# Editing a nanobody against an Actinospica anti-sigma factor antagonist

Target, the anti-sigma factor antagonist: METFDTPTMARFEQGVRVITHGTRLRLRLRGELDLVTAPGLLDVVAARLEQCRGHAVTELQIDCADLDFCDSSGLATLILARQRADAAGVRLVLSAQPRHLRHLFQLSGLSALFPAEPESEP

Starting nanobody, numbered sequentially along the chain: EVQLVESGGGLVQPGGSLRLSCAASGFIFLLNVIAWFRQAPGKEREGVSGILIVVGTTYYADSVKGRFTISSDNAKNTVYLQMNSLRPEDTAVYYCARVRFGYSRSGLTIRVDYWGKGTLVTVSS

The two are predicted to dock like this:
């Protein structure tokens, strides 16, 4: 018998990674990014950016390797997250984008906002 | 408590214009795609136009391109369909709908997760 709420806890995980010229905040997405999970991601992004205000945070990386599904609400969420990061002077990077996520960007005409590869070091 | 309330339907002559409105409530407007569908008597419901609210990207069926324009007023949580150069074949009940599209490993999915009650548009002499 499951003893915890798997859908909410499985949607995203948080971490911090120090990079060469600053601090990278990392969020790992798992499962589905959709209308149900979208508000949680926005809240996490807002909270992490506020928590690290005044530090040398340069990048927010969202790792998408285990993202199984993303719909139009999830897409809208990623756009809003990028806008929030931009306002804080933080570069949002989507890493390890699965093919189905790239197809969603193509369908919606938004590929240029989320390049397929991170531009900086590994 | 999701609600989509259509208005603006009516009787109009061929070549005329109408503007439909869809007032949305009960969900986060910016996170959604809102679309117009229509159903003529004896026919299946068909997609007309859609808008990805967050960036304003629009979609149109071939049959209405150049004649219909979808737009949104995000401050009012309202989507509009401006219908110009109306033809008798545009006669239908027009529905506002909340639409989700996405990709998974299984491919593209599209579904309507809420339908409005519809507004009747009649184009006739």
């Amino acid at each position: 018998m499951e003893t915890f709420d798997t859908p909410t806890m499985a949607r995203f995980e948080q971490g911090v990674r120090v990079i060469t010229h600053g601090t990278r905040l990392r969020l790992r997405l798992r499962g589905e990014l959709d209308l149900v999970t979208a508000p949680g991601l926005l809240d996490v992004v807002a909270a992490r950016l506020e928590q690290c205000r005044g530090h040398a945070v340069t990048e927010l990386q969202i790792d998408c390797a285990d993202l199984d599904f993303c719909d139009s609400s999830g897409l809208a969420t990623l756009i809003l997250a990028r806008q929030r990061a931009d306002a804080a002077g933080v570069r949002l990077v989507l890493s390890a984008q699965p093919r189905h996520l790239r197809h969603l960007f193509q369908l919606s005409g938004l590929s240029a906002l989320f390049p397929a590869e991170p531009e900086s070091e590994p | 408590e999701v609600q989509l309330v259509e208005s603006g339907g009516g009787l109009v002559q061929p070549g005329g214009s109408l503007r439909l409105s869809c007032a949305a409530s009960g969900f986060i407007f910016l996170l959604n795609v809102i679309a117009w569908f229509r159903q003529a008597p004896g026919k299946e419901r068909e997609g007309v136009s859609g808008i990805l609210i967050v960036v304003g990207t629009t979609y149109y069926a071939d049959s209405v391109k150049g004649r219909f324009t979808i737009s949104s007023d995000n401050a009012k949580n309202t989507v509009y369909l401006q219908m110009n150069s109306l033809r008798p074949e545009d006669t239908a009940v027009y529905y506002c709908a909340r639409v989700r599209f996405g990709y998974s490993r299984s491919g593209l999915t599209i579904r309507v997760d809420y339908w409005g009650k519809g507004t009747l548009v009649t184009v006739s002499s």

None of these binders was made or tested; all structures and binding effects are predictions.

## Design 1

Q: Binder Thr57 (CDR2) grazes target Ser108, and binder Leu108 (CDR3) grazes target Leu107. How does Thr57Arg + Leu108Phe affect binding?

A: Predicted binding improves, and both edits are kept. Arg57 and nearby binder Tyr59 hydrogen-bond to the backbone of target Ser108, while Phe108 rests against target Leu107. Either larger side chain may help by bridging a gap.

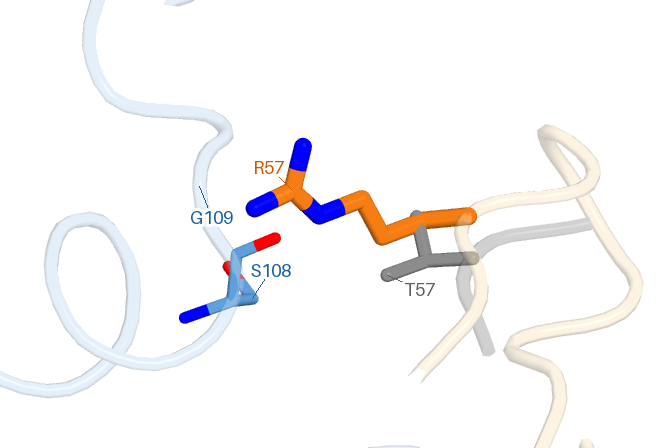
Thr57Arg, with the old side chain gray, the new one orange, and target Ser108 and Gly109 blue. In every panel, a dashed line is a polar contact in that particular model; the text goes by what most predictions agree on, which may be fewer bonds.

## Design 2

Q: Binder Leu31 (CDR1) contacts target Leu35 and Ala76, while binder Leu52 (CDR2) skims target Ser72, Leu75 and Leu110. Does Leu31Ala + Leu52Phe beat the best design so far?

A: No, it is predicted to be a far poorer binder. Ala31 keeps its backbone hydrogen bond to target Ser73 but loses its packing. Phe52 presses on target Ser72, Leu75 and Ala76, and binder Tyr59 loses its hydrogen bond. Lost hydrophobic contact or crowding could be responsible.

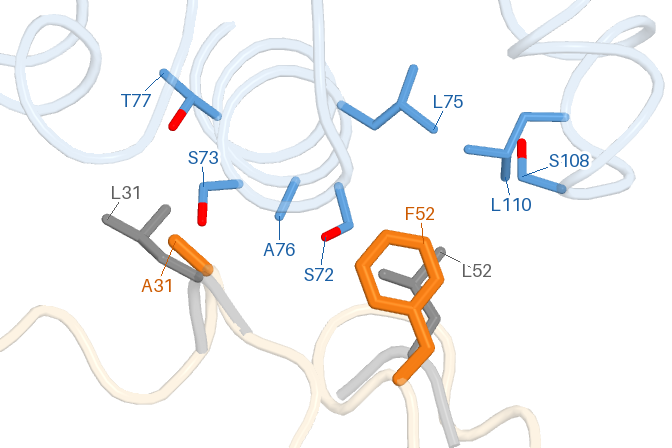
Leu31Ala + Leu52Phe with target Ser72, Ser73, Leu75 and Ala76.

## Design 3

Q: Does Leu52Thr alone, at that same lightly touching position, bind more or less avidly?

A: Much less avidly, by prediction. Thr52 makes no lasting target contact, and binder Tyr59 again loses its hydrogen bond. Leucine's size and hydrophobicity may help seat CDR2.

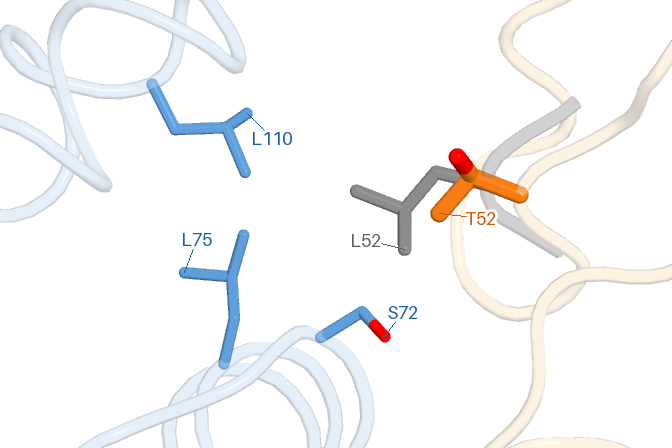
Leu52Thr with target Ser72, Leu75 and Leu110.

## Design 4

Q: Binder Tyr103 (CDR3) lies against target His100, His103, Leu104 and Leu107, and shares a backbone hydrogen bond with target Cys70. What is the effect of Tyr103His?

A: Modelled binding improves, and the edit is kept. The histidine retains these contacts except Leu107. Binder Phe101 gains target Leu75, and binder Phe108 gains target Leu104, suggesting that a smaller ring lets its neighbours settle closer.

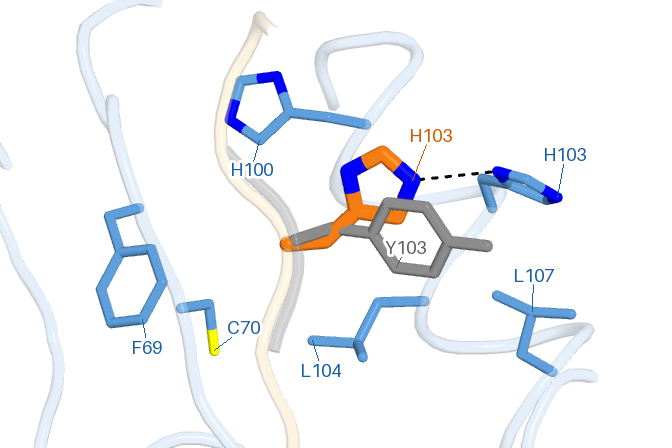
Tyr103His with target Cys70, His100, His103, Leu104 and Leu107.

## Design 5

Q: Binder Val54 (CDR2) touches target Ala76, Ile79 and Leu80. Binder Phe101 (CDR3) sits among target Ser72, Leu75, Leu104 and Ser108, its backbone hydrogen-bonded to Ser72. Is Val54Gly + Phe101Ser a better binder?

A: No, it is predicted to be far poorer. No reliable bound arrangement emerges. Stripping hydrophobic side chains from both patches probably removes essential anchoring.

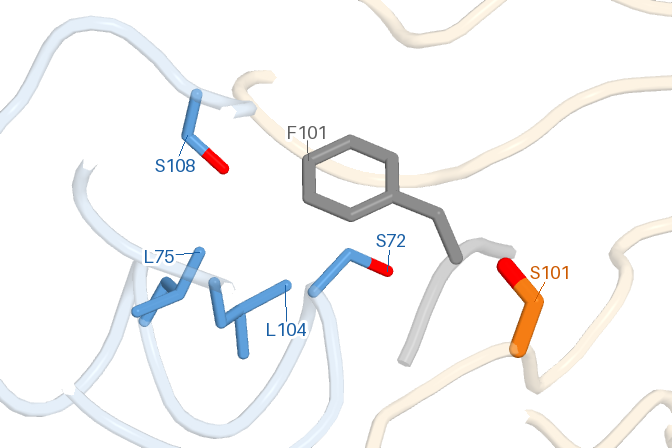
Phe101Ser with target Ser72, Leu75, Leu104 and Ser108.

## Design 6

Q: Binder Leu52 now skims target Ser72, Ile79 and Leu110, and binder Phe108 covers target Leu104 and Leu107. Does Leu52Ile + Phe108Trp bind more or less avidly?

A: Less avidly, in the model. Ile52 grazes target Ser108 and Leu110, and Trp108 covers the same leucines as before. The contacts do not explain the decline.

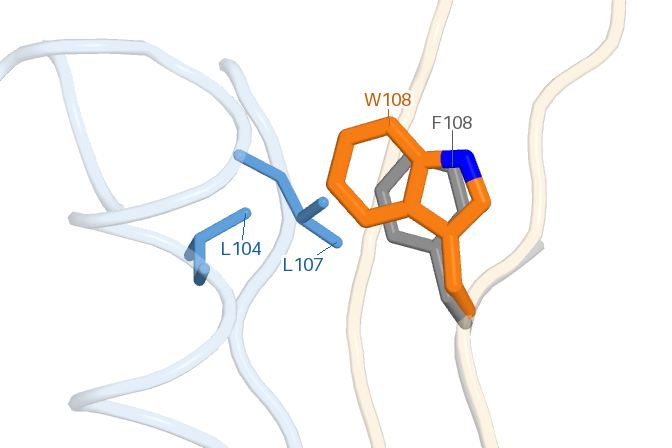
Phe108Trp with target Leu104 and Leu107.

## Design 7

Q: Binder Ser104 (CDR3) brushes target Asp68, Phe69 and His100, while binder Phe108 covers its leucine pair. How does Ser104Ala + Phe108Trp affect binding?

A: Predicted binding suffers. Ala104 meets target Phe69, but binder Trp108 and His103 both lose target Leu104. Tryptophan also features in the previous setback and may be too bulky, though it is never tried alone.

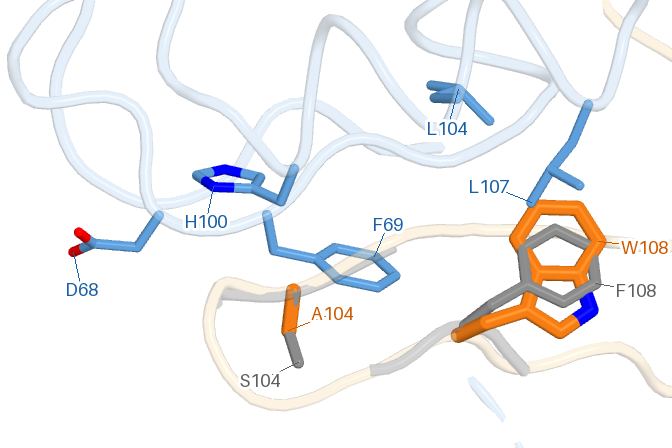
Ser104Ala + Phe108Trp with target Phe69, Leu104 and Leu107.

## Design 8

Q: Binder His103 contacts target Cys70, His100, His103 and Leu104. Binder Arg105 (CDR3) forms a salt bridge with target Asp68, hydrogen-bonds to the Ala65 and Asp68 backbones, and touches His100. Is His103Thr + Arg105Asn better than the best design so far?

A: No, they are predicted to be on par, so neither edit stays. Asn105 only grazes the target, while Thr103 keeps the Cys70 bond and adds hydrogen bonds to target His100. Gain and loss may cancel.

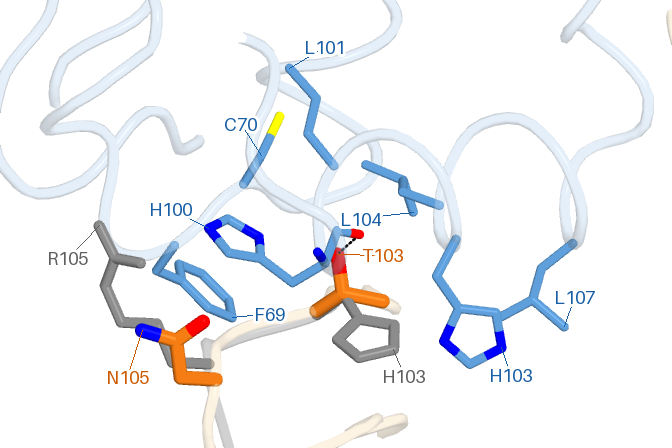
His103Thr + Arg105Asn with target Cys70, His100, His103 and Leu104.

## Design 9

Q: Binder Thr109 (CDR3) has no consistent target contact. Does Thr109Ile bind more or less avidly?

A: About equally avidly, by prediction, and it is set aside. Ile109 reaches target Phe69, but this contact may be too peripheral to matter.

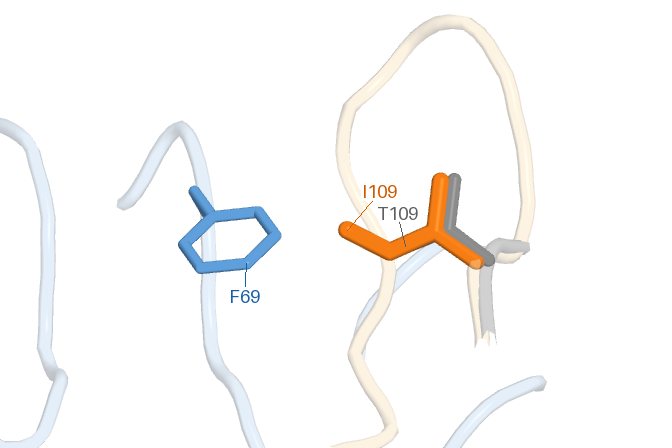
Thr109Ile with target Phe69.

## Design 10

Q: Binder Arg100 (CDR3) forms a salt bridge with target Asp71, hydrogen-bonds to Ser73 and touches Leu35. Binder Phe101 lies against target Leu75 and Leu104. What does Arg100Leu + Phe101Ile do to binding?

A: Computed binding suffers greatly, and the nanobody cannot be placed with confidence. Losing arginine's polar contacts, the aromatic ring, or both may unseat CDR3.

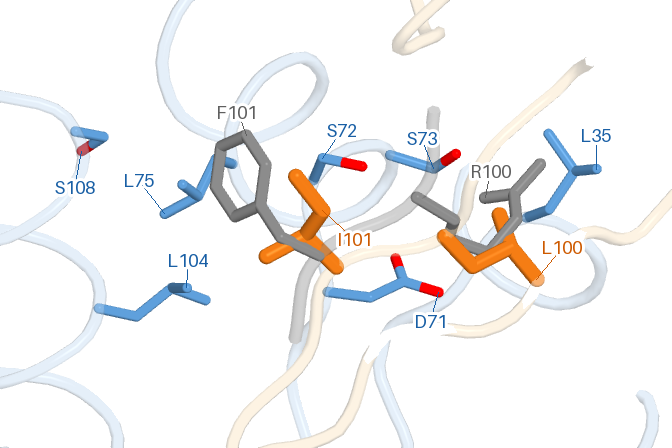
Arg100Leu + Phe101Ile with target Asp71, Ser72, Leu75 and Leu104.

## Design 11

Q: Binder His103 links the target's Cys70 backbone to its helix around His100. Is His103Ile a better binder?

A: No, it is predicted to be poorer. Ile103 touches target His103, Leu104 and Leu107 but loses His100 and the Cys70 bond, both of which tyrosine, histidine and threonine maintain. Binder Phe108 also loses target Leu104. A wholly nonpolar side chain may seat the loop differently.

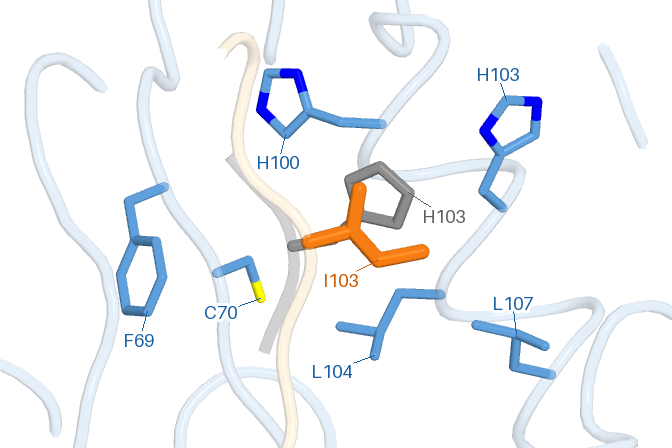
His103Ile with target Cys70, His100, His103, Leu104 and Leu107.

## Design 12

Q: Binder Val54 touches target Ala76, Ile79 and Leu80, and binder Tyr59 (CDR2) rests on target Ser108, bonding to its backbone. Does Val54Ala + Tyr59Val bind more or less avidly?

A: About equally avidly in the model, and neither edit is kept. Ala54 reaches the same patch, Val59 loses contact, and binder Leu31 gains target Pro39. Alanine seems sufficient at position 54, and the tyrosine dispensable.

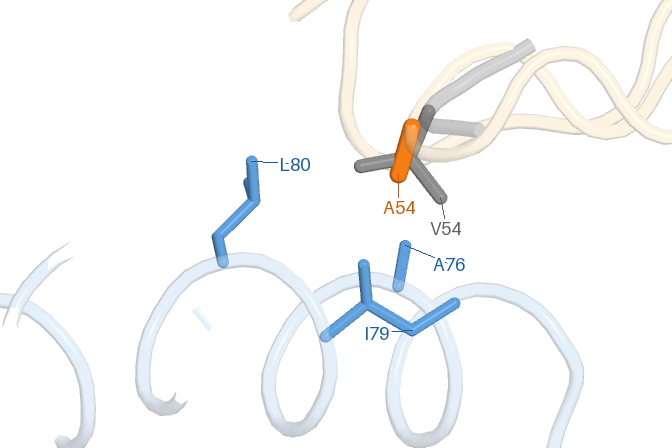
Val54Ala with target Ala76, Ile79 and Leu80.

## Design 13

Q: Binder Val99 (CDR3) grazes target Ser72, which binder Phe101 both leans on and hydrogen-bonds to. How does Val99Asp + Phe101Val affect binding?

A: Predicted binding suffers badly. Both new residues bond to target Ser72 through their backbones, but Val101 loses all the ring's packing. That loss is a likely cause, though the added charge may also hurt.

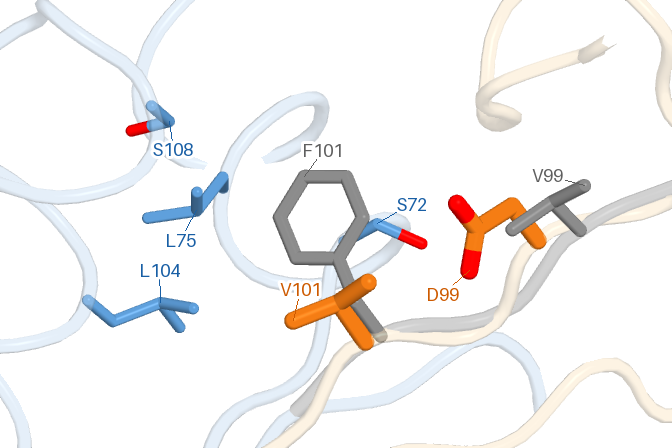
Val99Asp + Phe101Val with target Ser72, Leu75, Leu104 and Ser108.

## Design 14

Q: Binder Tyr59 bonds to target Ser108, and binder Val99 brushes target Ser72. Is Tyr59Lys + Val99Ile better than the best design so far?

A: No, they are computed to be on par, and the edits are dropped. Lys59 only skims target Leu107, and Ile99 still brushes Ser72. Again the tyrosine's hydrogen bond appears to contribute little.

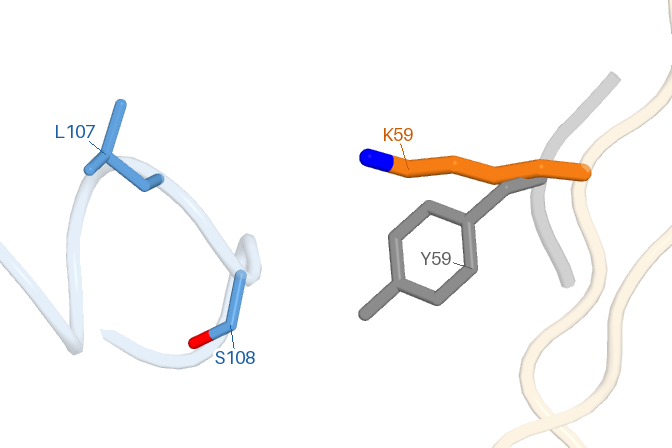
Tyr59Lys with target Leu107 and Ser108.

## Design 15

Q: Binder Leu31 contacts target Leu35, Ser73 and Ala76, and binder Arg100 pairs with the charge of target Asp71. Does Leu31Met + Arg100Trp bind more or less avidly?

A: More avidly, by prediction, and both edits are kept. Met31 lies against target Ser73 and Ala76. Trp100 covers target Phe69 and Asp71 and hydrogen-bonds to the aspartate, while binder Arg105 gains packing on target Asp68. Aromatic contact plus a hydrogen bond may outweigh the salt bridge, but neither edit is isolated.

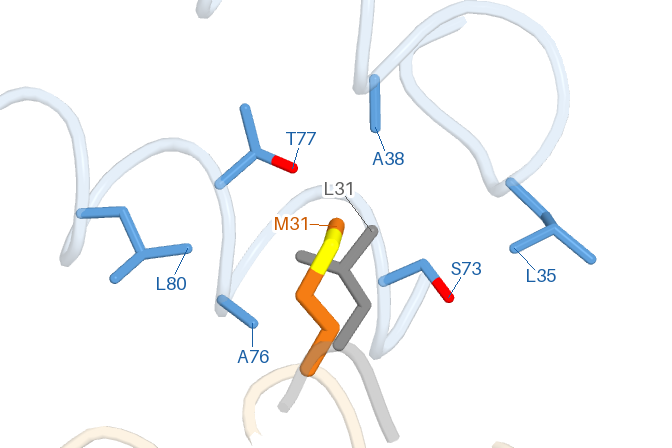
Leu31Met with target Leu35, Ser73 and Ala76.

## Design 16

Q: Binder Met31 touches target Ser73 and Ala76. What is the effect of Met31His?

A: Predicted binding is essentially unaltered, so methionine stays. His31 meets target Leu80 instead, apparently an even trade along the same helix.

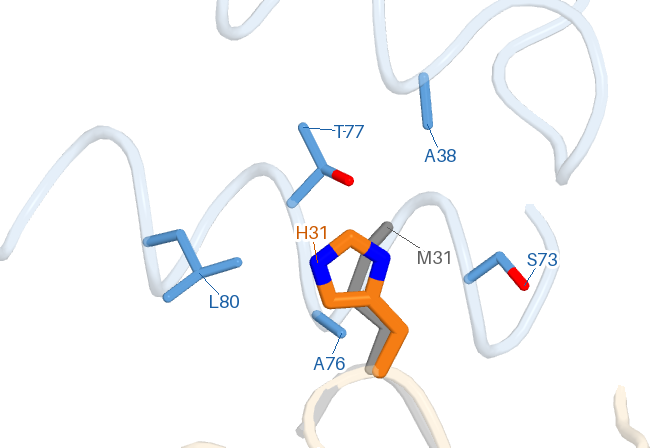
Met31His with target Ser73, Ala76 and Leu80.

## Design 17

Q: Binder Phe101 nestles against target Ser72, Leu75 and Leu104, while binder Gly102 (CDR3) skims target Phe69, Cys70 and Asp71. Is Phe101Val + Gly102Tyr a better binder?

A: No, it is predicted to be far poorer. Val101 keeps its Ser72 hydrogen bonds but no packing. Tyr102 meets target Phe69 and Asp71, the nanobody shifts, and binder His103 loses its bond to target Cys70. The missing ring, added bulk at the glycine, or both may be responsible.

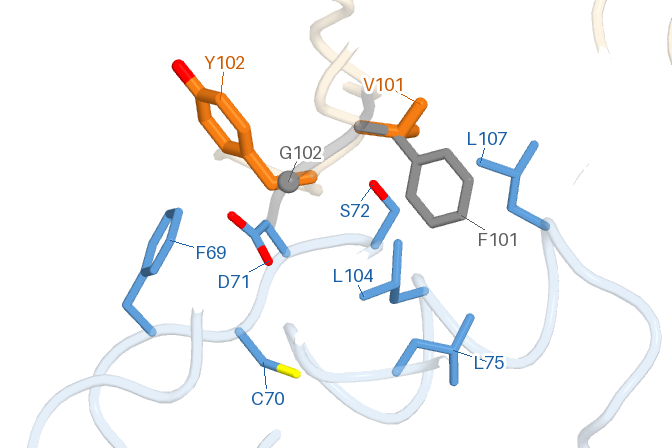
Phe101Val + Gly102Tyr with target Phe69, Asp71, Ser72, Leu75 and Leu104.

## What this target wants

The best design carries Leu31Met + Thr57Arg + Arg100Trp + Tyr103His + Leu108Phe. Its interface is modelled with confidence, and it is predicted to bind far better than the start.

Final sequence: EVQLVESGGGLVQPGGSLRLSCAASGFIFLMNVIAWFRQAPGKEREGVSGILIVVGRTYYADSVKGRFTISSDNAKNTVYLQMNSLRPEDTAVYYCARVWFGHSRSGFTIRVDYWGKGTLVTVSS

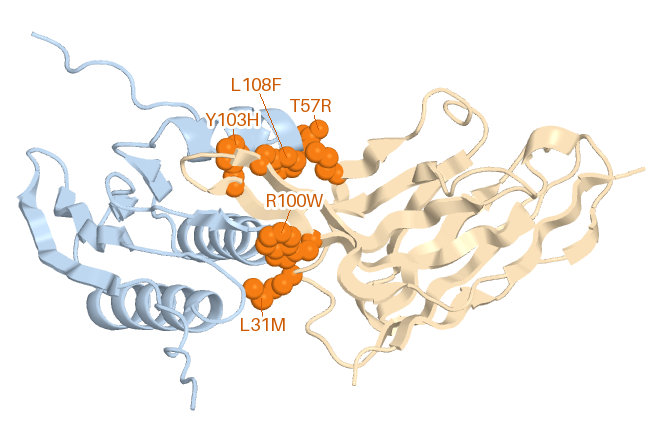
The final complex, with the target pale blue, the binder pale orange and the changed side chains as orange spheres.

The predictions favor a CDR3 whose backbone hydrogen-bonds to target Asp68, Cys70 and Ser72 while its rings cover nearby hydrophobic surfaces. On the binder, that means phenylalanine at 101 and 108 against the target's leucines, and a compact polar residue such as histidine at 103. Tryptophan at 100, introduced with methionine at 31, appears to suit target Phe69 and Asp71.

In CDR2, they favor leucine at 52, a small hydrophobic residue at 54, and arginine at 57 (introduced with Phe108), which finally bonds to the backbone of target Gly109. Binder positions 59 and 109 tolerate the changes tried, and 31 accepts histidine.

The predictions argue against threonine at 52 and isoleucine at 103. On the evidence of paired edits, they also disfavor other replacements of Leu52, tryptophan at 108 and, above all, giving up Phe101: every design without it is predicted to bind far worse.